Designing a minibinder against a CheW-like protein

The target was a CheW-like domain-containing protein from a Deltaproteobacteria bacterium.

Target sequence: MSKAGFKNRFSEEERLRFWAEMEARAEKLKEPDGDPHLVFKVGGASFAIDATLSLGVLPWTQPTPLPFLPRHLKGVTFLRGRIISVTSLAVLLGVEPSAKPSYYVIVKAGELETALEVEGVEAVLSIDLEKVDSAKGLWRGARIGLVTGQAPERVPPIYIIDVERCLRQRATVETFSGGLND

Starting binder sequence: EDAAEAERKLREARRFFREHREPLIEFVRPFAPSGGRVSREALRRALRERFRDVPEPIIELAVQILLQLL

Computed backbone of the complex, before any changes:
């Protein structure tokens, strides 16, 4: 995790090193019956998405606000030669942010593509969705997974998110009726 | 990778959304009752037809944003 402060640029070497590290962690933790999941922090809690939906993890930069967007669309940023929307996962999930974002997780789920703001990137874990308790789903568009092998203080609960369903969660009537924010 | 170019493109995107709020809202309205599934290509085509003189990067951003609203 980077603590570089206001530096918003990073080198090709830094990106490659970061991805190589994440890939090596995935190889170490892979289980025969599980699928790789990218684990990150939002609102002080740990969440996981299907890692195959990630197009990359990049250092956060202050997004450029656009007028008339719903609260969860924080604006846009310039990444990899194009402009991409920035989405607050904290707003979509209804959690209070616990820290300034540190990374973007670029996701593509179906026709939807966006940069998710996250507070930190923790790991890639192999998670067997059939072993996760999904009987009582706690979050809209998500299933709660608990991956523990050690004392609870070291491996907090991990909430599994169906990222496409989360992104397609329609705004409240008031937000939708407002269309693009002012 | 020019920071000045990135900043200019971001300003152009901001201006486009400010100036075209009403037409952009009208674009989501026909798709909302259909259950929210819209192909990226169909939306891109509709936006290009409506905004003929708008640079392609801005059209693509509008596609991305509107897909998230639908």

All structures and binding effects described here were computed, not measured.

The first design made two edits to the binder, V38G in a loop and P57V in helix 3. Neither old residue had a steady contact with the target. Predicted binding was stronger, and this became the running best. V57 lay against target R82 and I83, G38 grazed target E111, and the backbone of binder G35 gained a hydrogen bond to target R168. Valine may have added nonpolar contact while glycine let the loop settle, but their contributions could not be separated.

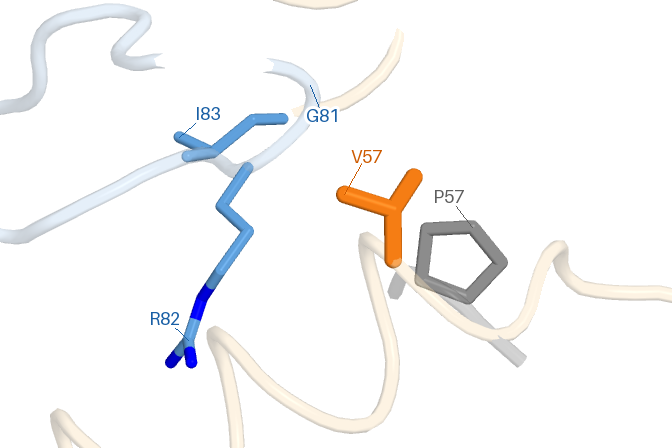
P57V beside target G81, R82 and I83, with the old side chain in gray, the new one in orange and target residues in blue. These views use one predicted model apiece and draw its polar contacts as dashes; a bond that most other predictions lack is treated as absent in the text.

The next design paired I65M with L69V in helix 3. Binder I65 had touched target L69, while binder L69 had rested on target P70, L73 and F176. Predicted binding was much weaker. M65 reached target L73 and S85 as well as L69, but V69 kept only P70, and binder G35 lost its bond to target R168. The shorter valine probably left a hydrophobic patch uncovered, although methionine could also have been responsible.

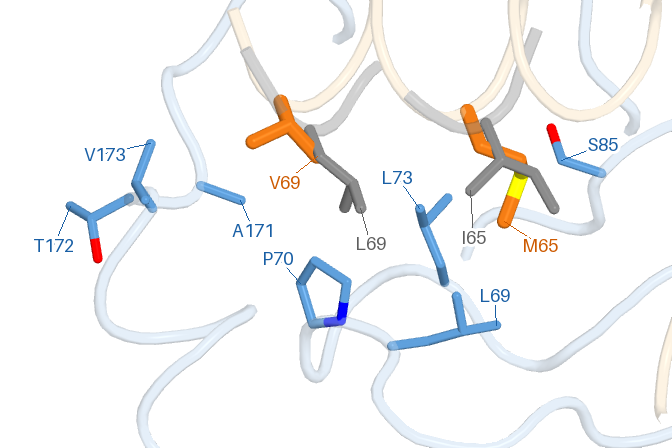
L69V and I65M among target L69, P70, L73 and S85.

R18E reversed the charge of a helix 1 residue that had only brushed target P67. Predicted binding was essentially unchanged, and the edit was not kept. E18 leaned on P67, while binder I25 lost contact with target F176. Charge seemed to matter little at this edge of the interface.

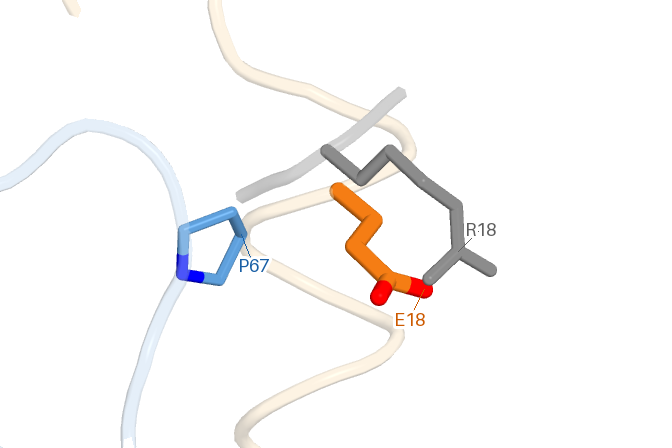
R18E next to target P67.

L24V in helix 1 was combined with L61E in helix 3. Binder L24 had made no consistent target contact, whereas L61 had covered target V76, I83 and I84. Predicted binding fell sharply, and the binder could not be placed on the target with confidence. Burying a carboxylate against three nonpolar side chains would be costly, because it must shed water without gaining a polar partner. The edit at position 24 may have contributed too.

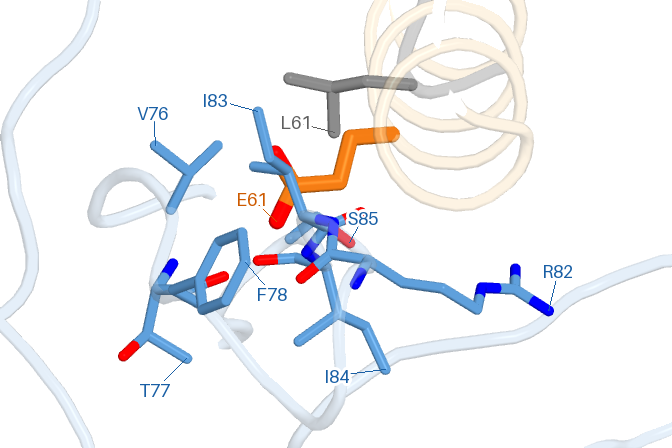
L61E near target V76, I83 and I84, with the variant laid onto the earlier design's pose.

L24Q then changed that same noncontacting leucine alone. The result was far weaker predicted binding, again without a reliable model of the complex. Target contacts did not explain this. L24 may have supported the binder's own fold, in which case a polar glutamine, and perhaps the smaller valine before it, would have disturbed the packing of its helices.

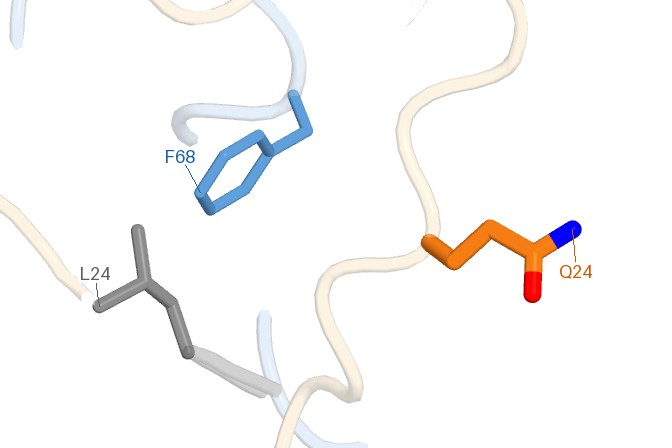
L24Q near target F68, with the variant laid onto the earlier design's pose.

L10R replaced a helix 1 leucine nestled among target T64, V76, T77, F78 and I83. Predicted binding became much weaker. R10 touched and hydrogen-bonded to T64 but left the other residues, and binder V57 lost target R82. A hydrogen bond was apparently poor compensation for emptying a largely hydrophobic pocket.

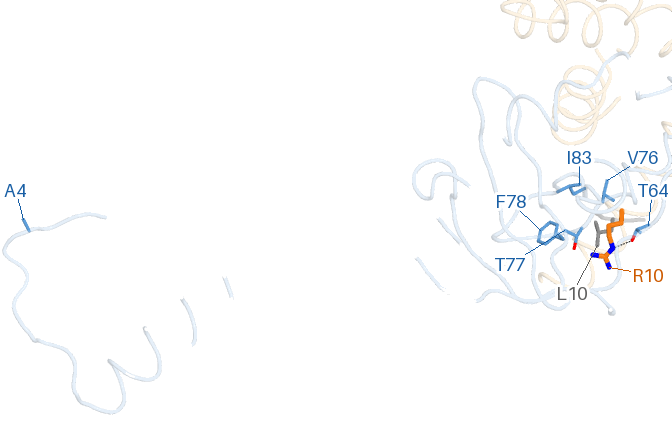
L10R with target T64, V76, T77, F78 and I83.

F17Y added a hydroxyl to a helix 1 ring that had lain across target L66, P67 and F68. This design had far weaker predicted binding. Y17 kept L66 and P67 and exchanged F68 for target L69, and the binder shifted. Binder L10 lost target T77, I25 lost target F176, and G35 lost its bond to target R168. The nonpolar loop probably offered the hydroxyl neither room nor a partner.

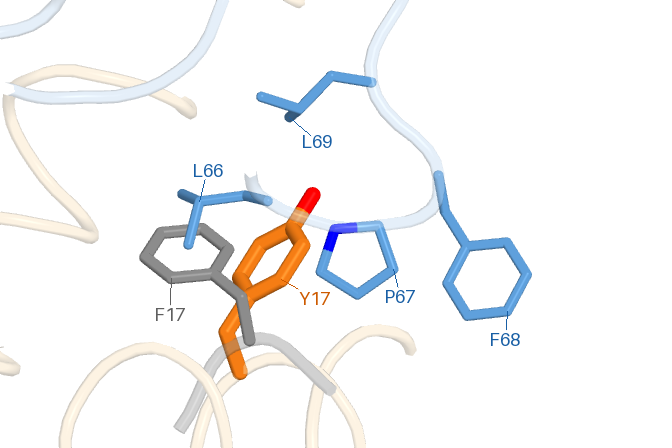
F17Y against target L66, P67, F68 and L69.

A6L enlarged a helix 1 residue that sat against target F78. Predicted binding weakened. L6 still touched F78, but binder K9 no longer did, and binder L10 lost target V76. The extra bulk may have held neighboring side chains away from the surface, outweighing any benefit from greater hydrophobicity.

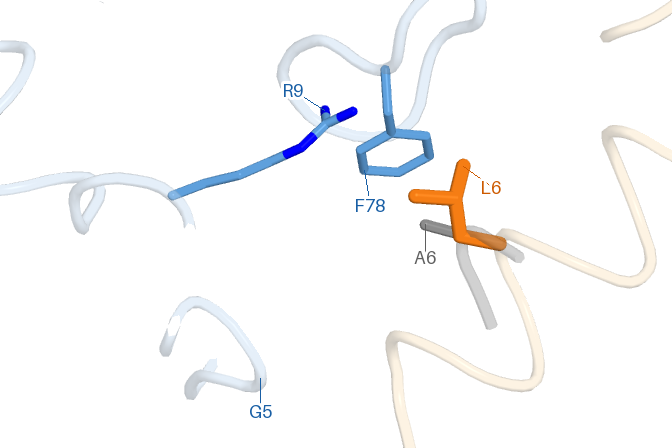
A6L near target G5, R9 and F78.

R21S shortened a helix 1 side chain that had rested on target F68. Here predicted binding was weaker. S21 still contacted F68, but the binder moved, and its Q64 left target I84 and S85 for a hydrogen bond to the backbone of target E111. Arginine's long stem may have braced the binder against the aromatic ring in a way serine could not.

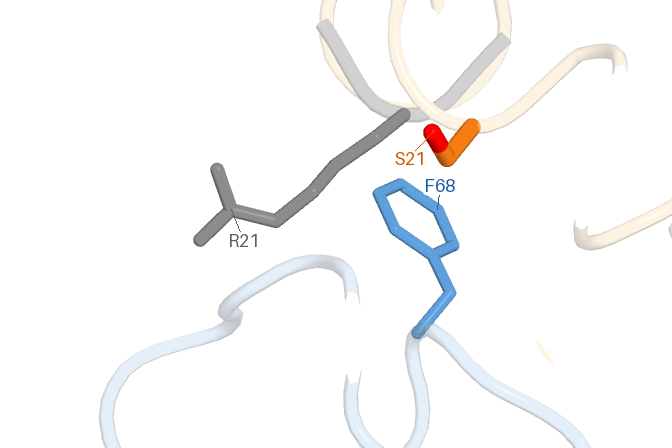
R21S beside target F68.

R40A, in helix 2, removed an arginine that had hydrogen-bonded to the backbone of target E111. Predicted binding grew stronger, and this design became the running best. A40 fitted against E111 and bonded to it through its own backbone. Binder Q64 moved from target I84 and S85 to E111 and L112, while binder R14 gained target T64 and L61 lost target I84. A small, helix-favoring residue probably let the main chain approach E111 without having to immobilize a long, flexible side chain.

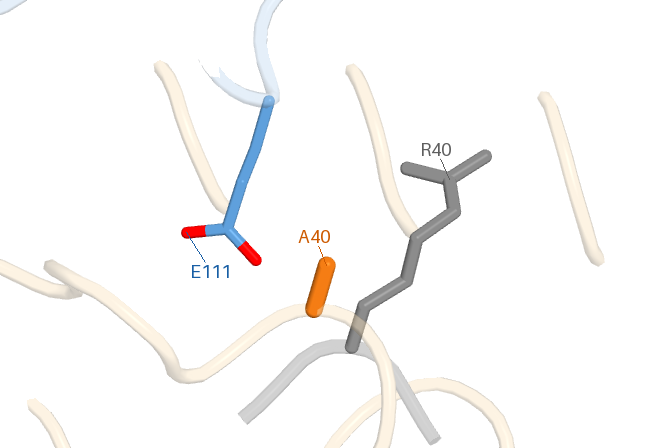
R40A at target E111.

Q68L altered helix 3, where the glutamine had touched target L73 and hydrogen-bonded to target T87 and T114. Stronger predicted binding made this the running best, carrying V38G, P57V and R40A with it. Binder L68 settled against target L112 and L167, and binder L61 regained target I84, although Q64 lost target E111 and L112. Burying leucine among leucines was likely worth more than the glutamine's hydrogen bonds, which water could also supply.

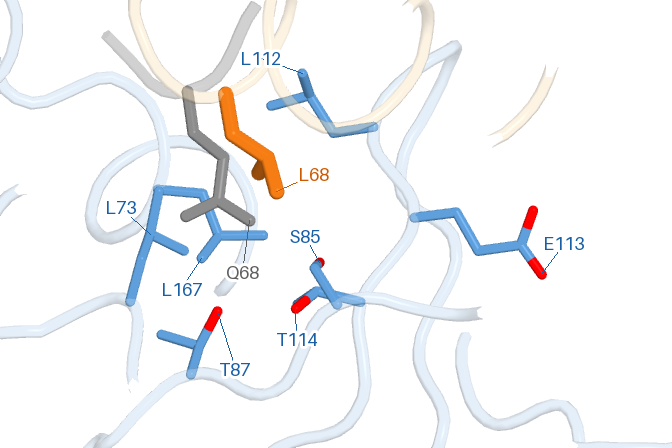
Q68L among target L73, T87, L112, T114 and L167.

Q64R placed a positive charge in helix 3, where glutamine now only skimmed target E113. Predicted binding was weaker. R64 formed a salt bridge with E113 but also came close to the positively charged target R82. Binder V57 lost target R82 and I83, and binder K9 lost target F78. Repulsion and disrupted packing plausibly cost more than the salt bridge returned.

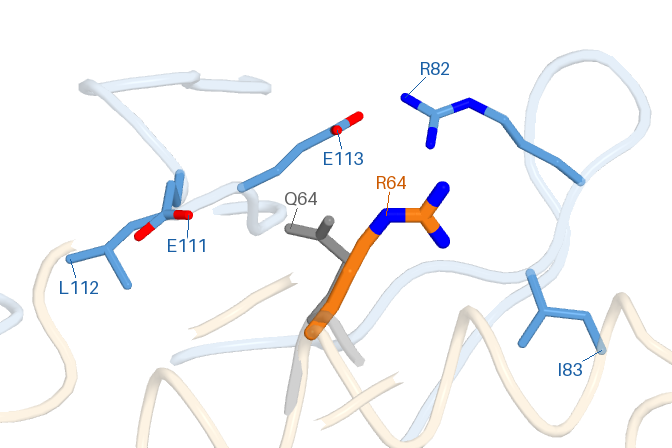
Q64R with target R82, I83 and E113.

R18K kept the charge of a binder residue that lightly touched target P67 and F68. Predicted binding stayed about the same, as did the running best. K18 made the same faint contacts, and binder V28 picked up target V173. The two basic residues appeared interchangeable here.

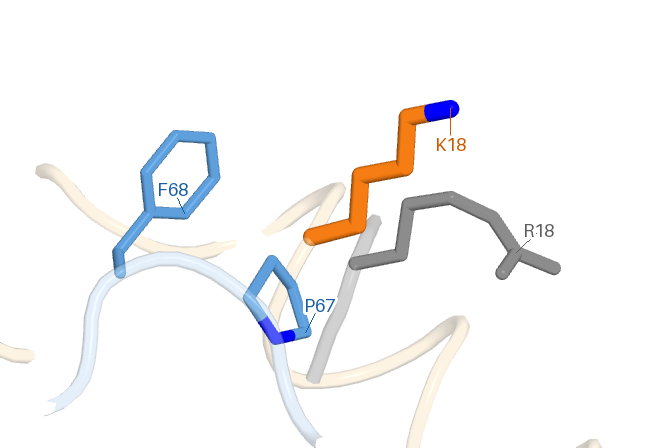
R18K near target P67 and F68.

E1L changed the binder's first residue, which had just grazed target E12. There was no appreciable change in predicted binding, and the edit was not retained. L1 reached target F78, but a contact from a presumably mobile chain end may have been worth little.

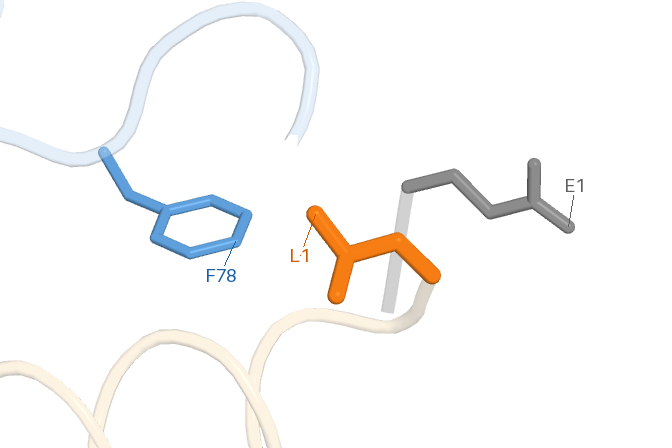
E1L near target F78, with the old binder laid onto the new pose.

F17Y was next combined with I65V. In the running best, binder F17 touched target L66 and P67, and binder I65 touched target L69. Predicted binding dropped steeply. Y17 kept both contacts, V65 switched to target L66, and the binder shifted, losing hydrogen bonds from G35 to target R168 and from G38 to target E111. The shift resembled that with F17Y alone, so tyrosine was a likely cause, while the effect of I65V remained unknown.

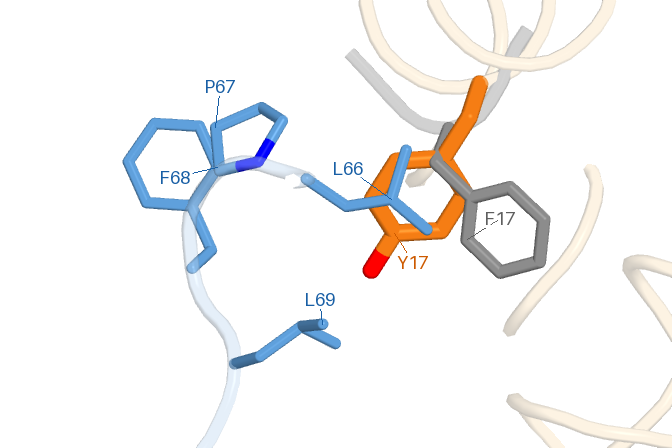
F17Y beside target L66, P67, F68 and L69.

Another design joined S39T in helix 2 with Q64R. The backbone of binder S39 had hydrogen-bonded to target E111, and binder Q64 had made slight contact with target E113. The pair gave weaker predicted binding. T39 had no steady target contact. R64 formed a salt bridge with E113 and bonded to the backbone of target I83, but again approached target R82, and binder V57 again lost R82 and I83. The recurring loss pointed to arginine, though threonine may have added to the cost.

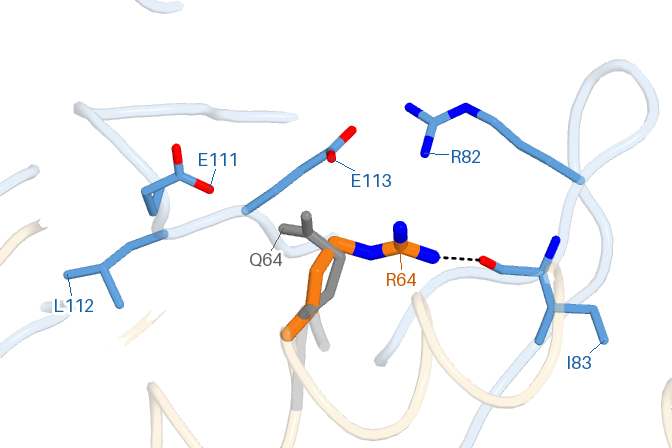
Q64R with target R82, I83, E111 and E113.

R14Y in helix 1 came together with I65A. Binder R14 had hydrogen-bonded to the backbone of target P65 and lain along target L66, while binder I65 had met target L69. Predicted binding was far weaker, and no dependable bound arrangement emerged. Tyrosine may have been unable to reproduce arginine's hydrogen bond, and alanine may have left a cavity. Either could have accounted for the result.

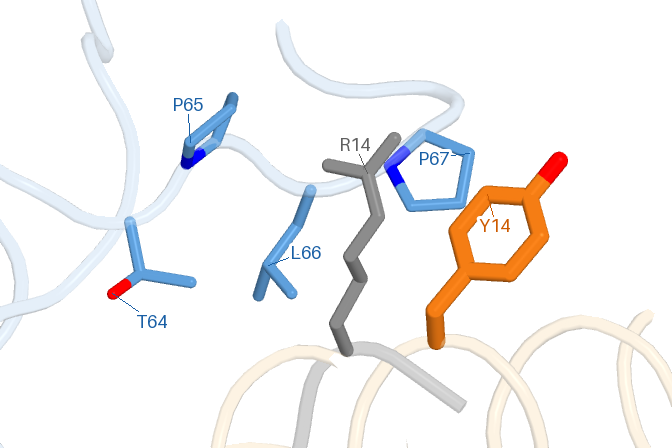
R14Y near target T64, P65, L66 and P67.

R18M put a nonpolar side chain where the binder's arginine had brushed target P67 and F68. Predicted binding held roughly level, so the edit was not kept. M18 rested on P67. With glutamate, lysine and methionine all tolerated, this position seemed to contribute little.

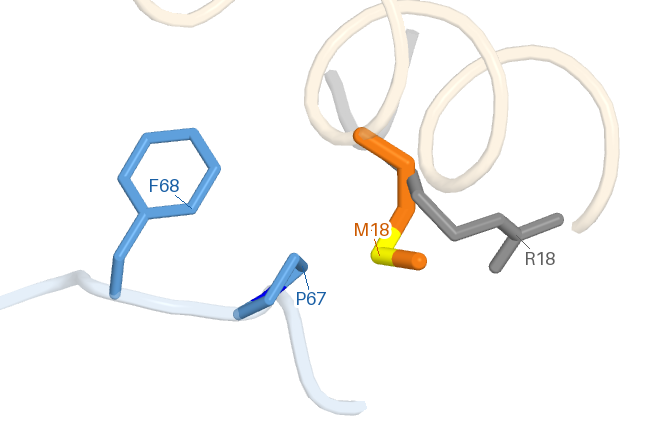
R18M next to target P67 and F68.

The best design overall carried V38G, R40A, P57V and Q68L. Its predicted binding was much stronger than that of the starting binder, and its interface was modelled with confidence.

Final binder sequence: EDAAEAERKLREARRFFREHREPLIEFVRPFAPSGGRGSAEALRRALRERFRDVPEVIIELAVQILLLLL

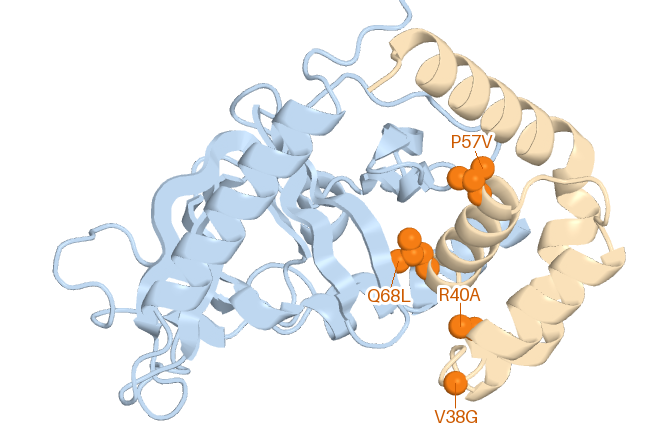
The whole final complex, with the target in pale blue, the binder in pale orange and side chains that differ from the start as orange spheres.

For this target, the predictions favored well-fitted nonpolar side chains on binder helices 1 and 3. The clearest cases were L10 in the pocket around target V76 and I83, F17 on target L66 and P67, and L68 against target L112 and L167. Paired edits gave less certain support for V57 by target R82 and I83, L61 over target V76, I83 and I84, I65 against target L69, and binder L69 on target P70, L73 and F176.

The predictions also favored small residues where the binder came close, with A6 at target F78 and A40 at target E111, whose hydrogen bonds came from the backbone of binder residues 38 to 40. Binder R21 was preferred over serine at target F68, L24 seemed necessary despite lacking steady target contact, and R14 was worth keeping for its bond to target P65, though it was never edited alone. Binder positions 1 and 18 tolerated the changes tried. The models argued against charges in the hydrophobic patches, a hydroxyl on the ring at binder position 17, added bulk at position 6, and arginine at position 64, where reaching target E113 also meant approaching target R82.